# Shaping a minibinder for ribosome-recycling factor

The starting design is a helical minibinder of 65 residues, set against ribosome-recycling factor from *Chlorobaculum parvum*.

Target sequence: MTVRDVIQKIEPRMKKTIEAFQHEIASIRTGKATTALLDRVKVEAYGSQMPLKQVGNVGVLDVHTLSVQVWDKSMVGAVERAIRDANLGLNPSADGQTVRISIPPLTEERRKEYVKLTKKFGEDSKVSLRNHRRDLIHELDKLEKEKAISEDDKNHGKKEADDLVHKYEKKITEMIAQKEKEIMEV

Starting binder: SREDTLRELDELLERIRAQGGRMTPEDIVEGERIVQELGPYFQQYTPAQKEMVIELPRYLAKAQQ

In silico complex, binder last:
């Protein structure tokens, strides 16, 4: 097993940490109408639970309003009910085959809470990255003790581990700053 | 055309049934395209066509669980 093998084993875990963080902060509402707000909504249709995009066109009518143009008119009530029951703080209303969803604006208090939550998720993600670095360093120390790699190889690998963590921590910091900006915009 | 896409739907459903209800990754990509192309015109289909059009989303929902 080489230094490259250890990095190839561990770096995917660091990438998964970034993906999990992205997913977590994407769920934090900004008051702006985006179709992502409805991604988790499942509707009971045709004997199955399915996403809204399989029963209608999901779109943005304006900055504070989403729409679902329901394809099968018999499903309009089910779609409206699914959005209301998802408990997302959204106000669906059916108008013919279209379900209109009003996005209430965030209060200043709510904006501050969501910025704090974003920062907490970011710090938790940085802790996870540092744990992955620790695992990588322990594996390198083990290989050097077993004489599978040289001390110079180990030291090079440790520097590479630090560079990876700094790279991904910087990405987390940039993602926090971007999300905070989106939350604070009106 | 929609008629061409309805034919593709019928062929895909036959293939899925022959596979025991399972969808390959390629089947899923094709299925999602077909749903988006046919779905908006749902009210214009015959009852038999409507049954095919709603059958595909059922398989897609199971494949994504």
């Amino acid at each position: 097993m080489t230094v490259r093998d250890v990095i190839q084993k561990i770096e995917p875990r660091m990438k998964k940490t970034i993906e999990a963080f992205q997913h977590e902060i994407a769920s934090i509402r900004t008051g702006k109408a985006t179709t992502a707000l409805l991604d988790r909504v499942k509707v009971e249709a045709y004997g199955s639970q399915m996403p809204l995009k399989q029963v209608g066109n999901v779109g943005v009518l304006d900055v504070h309003t989403l729409s679902v143009q329901v394809w099968d008119k018999s499903m309009v009530g089910a779609v409206e009910r699914a959005i209301r029951d998802a408990n997302l703080g959204l106000n669906p209303s059916a108008d013919g085959q279209t379900v209109r969803i009003s996005i209430p604006p965030l209060t200043e208090e709510r904006r501050k809470e969501y910025v704090k939550l974003t920062k907490k998720f970011g710090e938790d993600s940085k802790v996870s990255l540092r744990n992955h670095r620790r695992d990588l360093i322990h594996e390198l120390d083990k290989l050097e003790k077993e004489k599978a790699i040289s001390e110079d190889d180990k030291n090079h690998g440790k520097k590479e581990a630090d560079d990876l963590v700094h790279k991904y921590e910087k990405k987390i910091t940039e993602m926090i700053a971007q999300k905070e900006k989106e939350i604070m915009e009106v | 055309s929609r008629e061409d896409t309805l034919r593709e739907l019928d062929e895909l459903l036959e293939r899925i049934r022959a596979q025991g209800g399972r969808m390959t990754p390629e089947d899923i990509v094709e299925g999602e395209r077909i749903v988006q192309e046919l779905g908006p015109y749902f009210q214009q289909y015959t009852p038999a066509q409507k049954e095919m059009v709603i059958e595909l989303p059922r398989y897609l929902a199971k494949a994504q669980q």

The binder presents its second and third helices to the target. From helix 2, Val35, Pro40 and Phe42 gather around the target's Trp71, while Gln36 and Gln43 hydrogen-bond to the target backbone at Lys53 and Trp71. From helix 3, Ile54 and Arg58 rest on the target's Tyr46, and Pro57 on its Met50.

All structures and outcomes here are predictions, with no measurements behind them. Each design is made from the best so far, the incumbent, and compared with it.

## 1. P40R/Q43N

Problem: What does P40R/Q43N do on helix 2?

Solution: The design ranks lower. Pro40 leans on the target's Trp71, but arginine finds no lasting partner. Asn43 hydrogen-bonds to the target's Gln69 instead of its Trp71 backbone, and the binder shifts. Either mutation could be responsible.

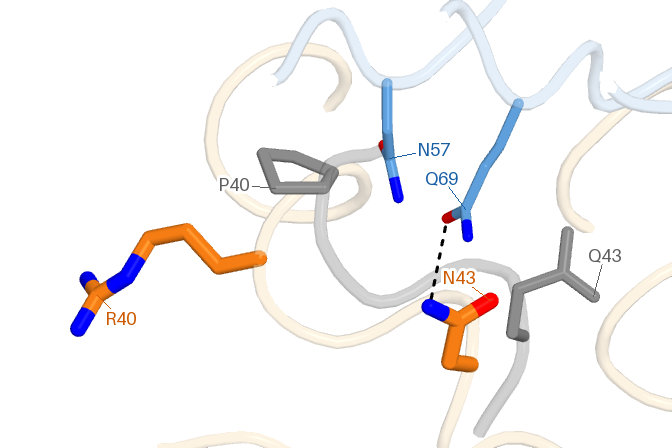
P40R/Q43N near target Asn57 and Gln69, with old side chains gray, new ones orange and target residues blue. Dashes in these pictures mark polar contacts in a single prediction; the description keeps to bonds found in a majority of the models.

## 2. P40Q/P57I

Problem: How does replacing a proline in each contact helix, P40Q/P57I, fare?

Solution: It ranks higher and becomes the incumbent. Gln40 only grazes the target's Asn57, while Ile57 trades proline's contact with target Met50 for the rings of Tyr46 and Trp71. As the binder resettles, its Leu38 reaches Trp71, and its Glu32 and Gly39 backbone hydrogen-bond to target Gln54 and Asn57, respectively. A branched hydrocarbon plausibly suits those rings, though neither mutation is tested alone.

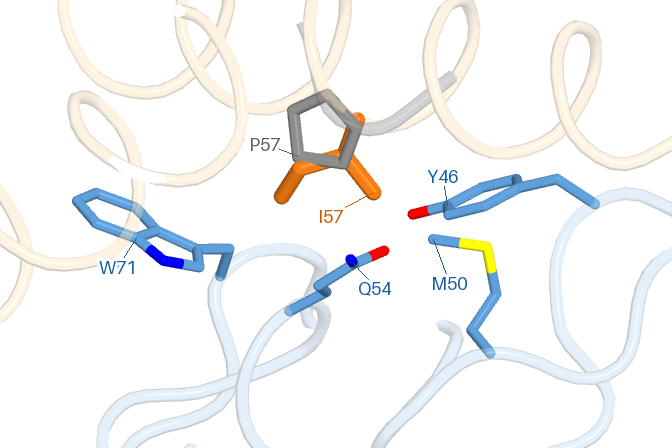
P57I among target Tyr46, Met50, Gln54 and Trp71.

## 3. F42Y

Problem: What comes of adding a hydroxyl on helix 2 with F42Y?

Solution: It is expected to hurt. Tyrosine keeps phenylalanine's packing against target Gln69, Val70 and Trp71, and adds hydrogen bonds to Gln97 and the Val70 backbone. These contacts do not explain the drop; perhaps stripping water from the hydroxyl costs more than the bonds repay.

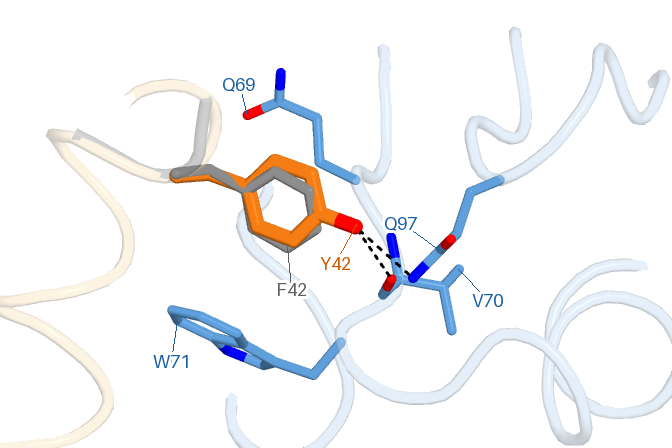
F42Y beside target Gln69, Val70, Trp71 and Gln97.

## 4. E32R

Problem: Does reversing a helix 2 charge with E32R matter?

Solution: It is predicted to be harmless, and the incumbent stays. Glutamate's hydrogen bond to target Gln54 gives way to arginine packing on the same residue. That neutral partner seems to accept either charge.

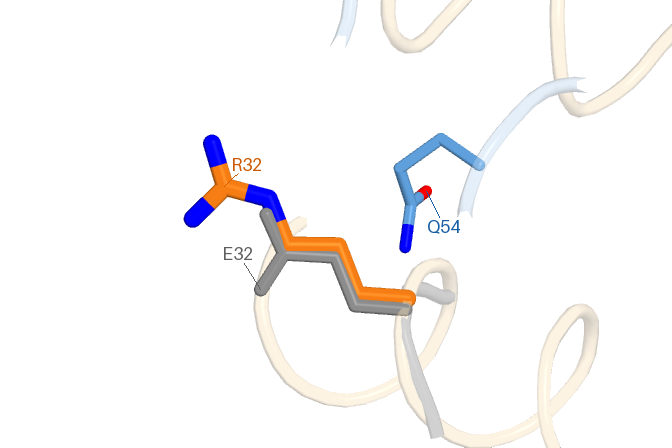
E32R next to target Gln54.

## 5. I54R

Problem: How does helix 3 take a positive charge, through I54R?

Solution: The design ranks far worse. Ile54 lies against target Trp71 and Asp72, and with arginine the binder cannot be placed reliably. Although aspartate offers an opposite charge, compact hydrophobic packing appears to matter more.

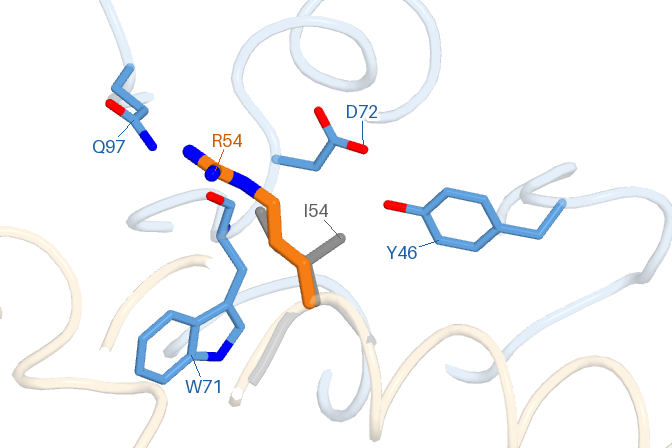
I54R overlaid on the earlier pose, near target Tyr46, Trp71 and Asp72.

## 6. L38M/Q65E

Problem: What about L38M/Q65E, in helix 2 and at the binder's tail?

Solution: By the model, this design is far less likely to bind. Met38 loses leucine's contact with target Trp71, and Glu65 loses glutamine's hydrogen bond to the target's Gly47 backbone. Methionine is more flexible and glutamate lacks a side-chain hydrogen-bond donor, but their effects cannot be separated here.

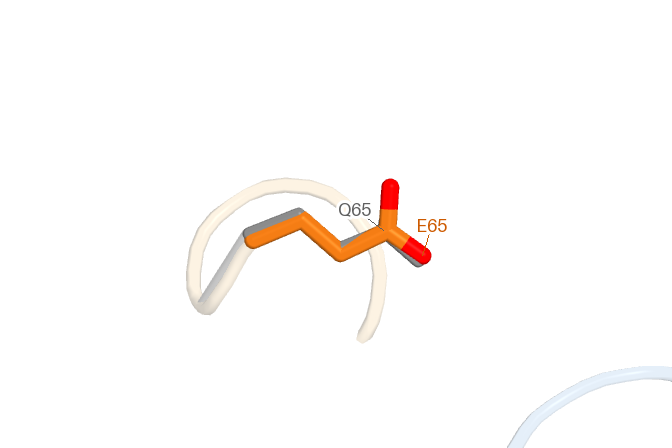
Q65E, with no target residue near enough to draw.

## 7. Q64E

Problem: What happens when Q64E puts an acid at the end of helix 3?

Solution: It ranks far lower. Glutamine only skims the target around Pro51, whereas glutamate packs there and forms a salt bridge with target Lys42. However, the binder shifts, losing its Glu32 and Val35 contacts with target Gln54 and its Leu38 contact with Trp71. The bridge may favor a poorer overall fit.

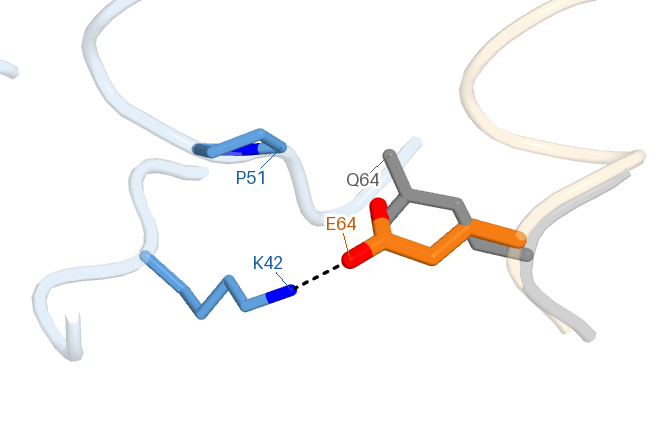
Q64E with target Lys42 and Pro51.

## 8. Q43E/I57A

Problem: Where does Q43E/I57A, touching both contact helices, land?

Solution: It ranks much worse. Binder position 43 remains at the fringe of target Gln69, but alanine cannot match isoleucine's packing on Tyr46 and Trp71. Hydrogen bonds to target Gln54 and Asn57 vanish too. Lost bulk at 57 is a plausible cause, though the added charge may contribute.

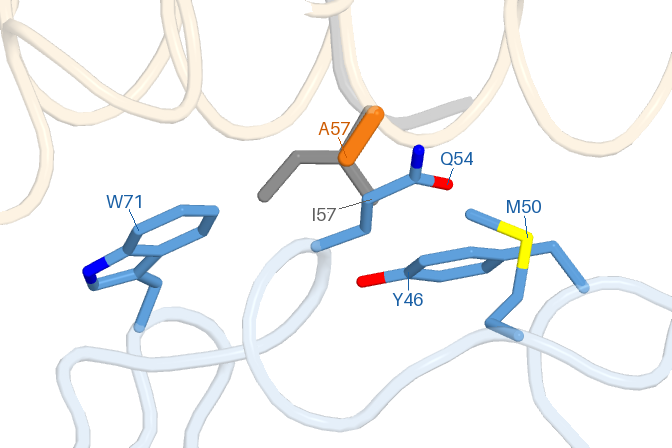
I57A among target Tyr46, Met50, Gln54 and Trp71.

## 9. A61G

Problem: What does removing a methyl group from helix 3 with A61G do?

Solution: It is predicted to be very harmful. Ala61 nestles against target Tyr46 and Met50, while the glycine design has no dependable pose. Glycine probably both removes that packing and loosens the helix.

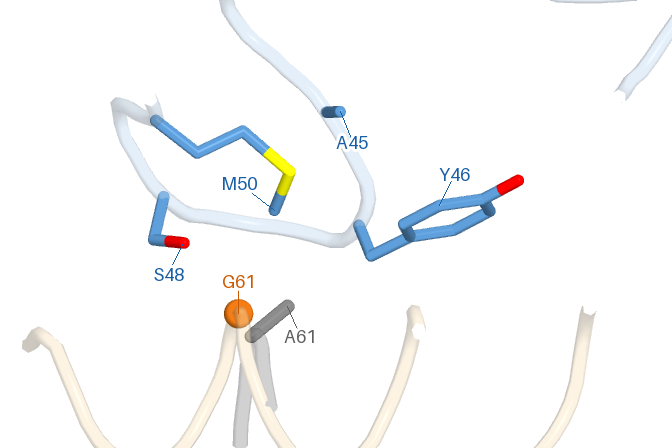
A61G near target Tyr46 and Met50.

## 10. I54M

Problem: How does a hydrophobic exchange on helix 3, I54M, compare?

Solution: It ranks far lower. Isoleucine's fit against target Trp71 and Asp72 gives way to an uncertain placement. With arginine also faring badly, the site seems to need isoleucine's branched shape as well as its hydrophobicity.

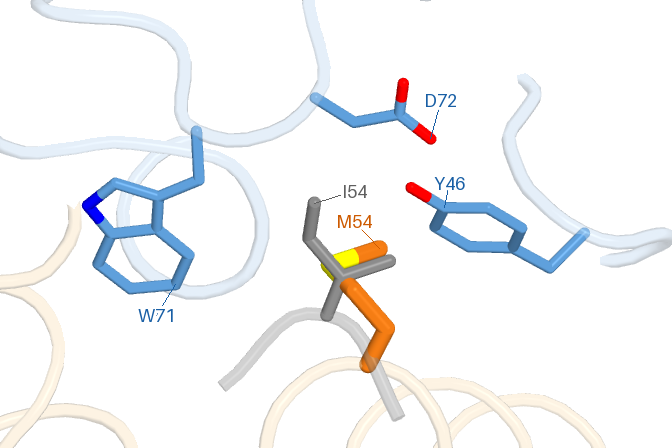
I54M beside target Tyr46, Trp71 and Asp72.

## 11. A61L/Q64S

Problem: What if A61L/Q64S enlarges one helix 3 side chain and shrinks another?

Solution: The pair is expected to hurt badly, and no convincing pose emerges. Leucine may overfill alanine's space against target Tyr46 and Met50, although serine replacing the lightly engaged Gln64 could also matter.

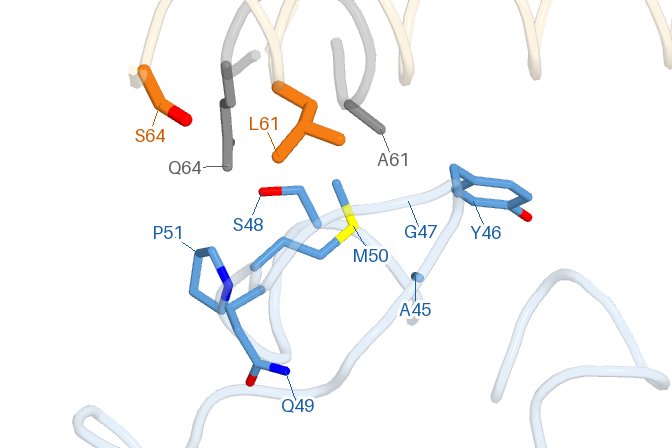
A61L/Q64S along the target stretch from Ala45 to Pro51.

## 12. Q65N

Problem: Does shortening the binder's last side chain with Q65N change anything?

Solution: It ranks about the same, so the incumbent stays. Asparagine gives up the hydrogen bond to the target's Gly47 backbone and merely brushes Gly47 and Ser48. That bond looks dispensable, which points to Met38 or the new charge as the trouble in design 6.

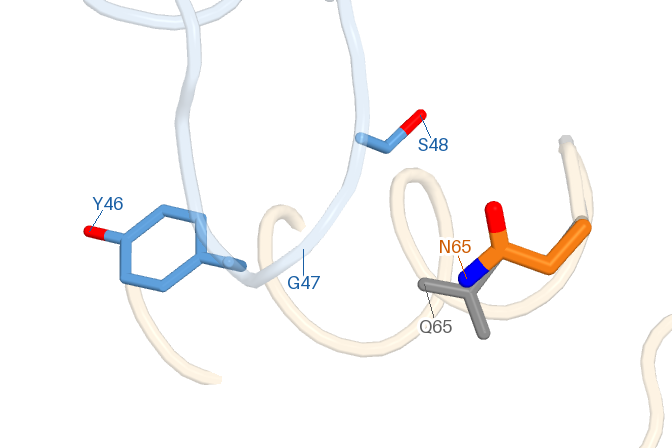
Q65N near target Tyr46, Gly47 and Ser48.

## 13. G39P/L60Y

Problem: What follows when G39P/L60Y adds a ring to each contact helix?

Solution: The design ranks far worse. Tyr60 settles on target Met50 and Gln54, which leucine hardly reaches, but Pro39 loses glycine's backbone hydrogen bond to target Asn57. Proline lacks an amide hydrogen and strains helices, making it the likelier, though unproven, cause.

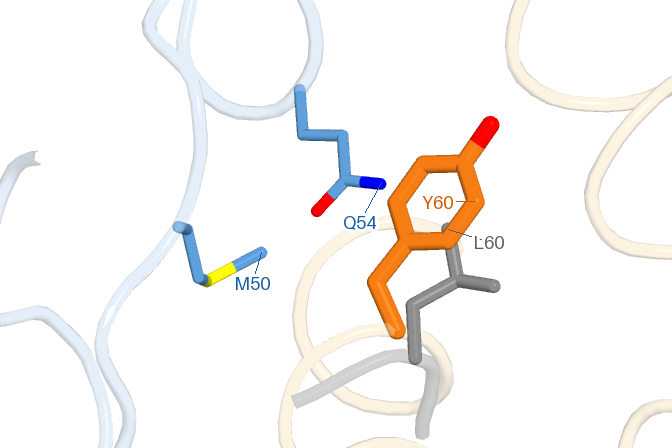
L60Y beside target Met50 and Gln54.

## 14. G39Y/A61K

Problem: How do two small interface positions respond to G39Y/A61K?

Solution: Binding becomes far less likely, by the model, with no reliable pose. In the incumbent, Gly39 bonds to target Asn57 and Ala61 touches Tyr46 and Met50. Large side chains may not fit at either close approach.

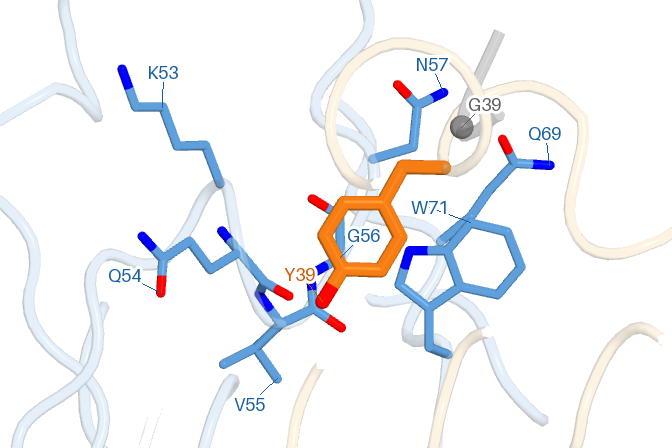
G39Y overlaid on the earlier pose, near target Gly56, Asn57 and Trp71.

## 15. F42M

Problem: What does exchanging a ring for a flexible chain, F42M, do on helix 2?

Solution: It ranks better and becomes the incumbent. Methionine meets the same target residues as phenylalanine, Gln69, Val70 and Trp71, so contacts alone do not explain the gain. It may follow this surface more closely than either aromatic ring can.

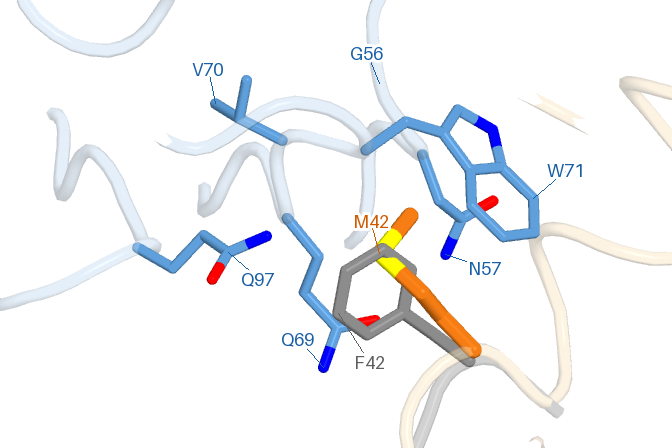
F42M against target Gln69, Val70 and Trp71.

## 16. I28L

Problem: Does I28L, earlier in helix 2, make a difference?

Solution: It is predicted to be harmless but is not kept. Neither side chain holds a steady contact with the target, which probably explains the tie.

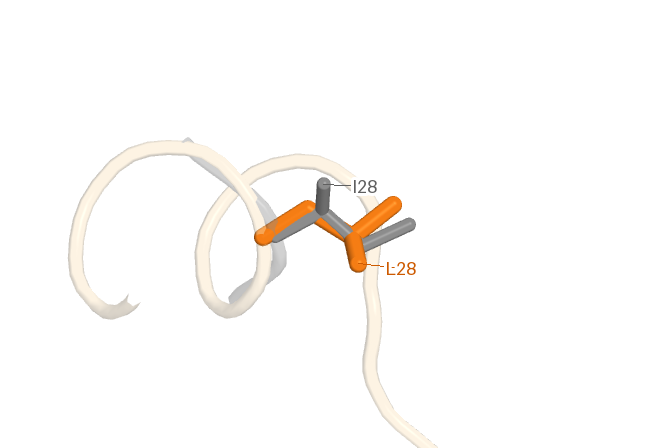
I28L, with no target residue within drawing range.

## What this target wants

The best design is number 15, carrying P40Q/F42M/P57I. It ranks far higher than the start, and its interface is predicted with confidence.

Final binder: SREDTLRELDELLERIRAQGGRMTPEDIVEGERIVQELGQYMQQYTPAQKEMVIELIRYLAKAQQ

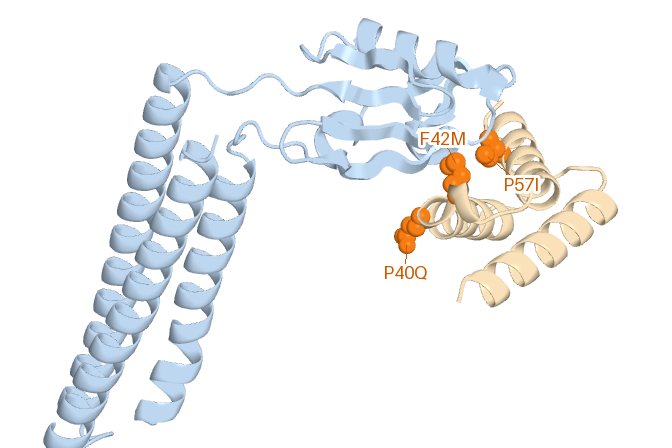
The final complex, with the target pale blue, the binder pale orange and the P40Q/F42M/P57I side chains as orange spheres.

The predictions favor a largely hydrophobic cradle for the target's Trp71, built from binder Leu38, Met42, Tyr45, Lys50, Val53, Ile54 and Ile57. Binder Ile57, Arg58 and Ala61 cover the target's Tyr46. Among the residues tried, the preference is for flexible methionine at 42, branched isoleucine at 54 and 57, alanine at 61, and glycine at 39, whose backbone bonds to target Asn57. Binder positions 28, 32 and 65 each tolerate an alternative.

The predictions disfavor replacing Ile54 or trimming Ala61. Paired mutations also caution against crowding positions 39 and 61 or shrinking 57. Extra polar contacts are no guarantee either: binder Tyr42 and Glu64 each add them, yet both designs rank lower.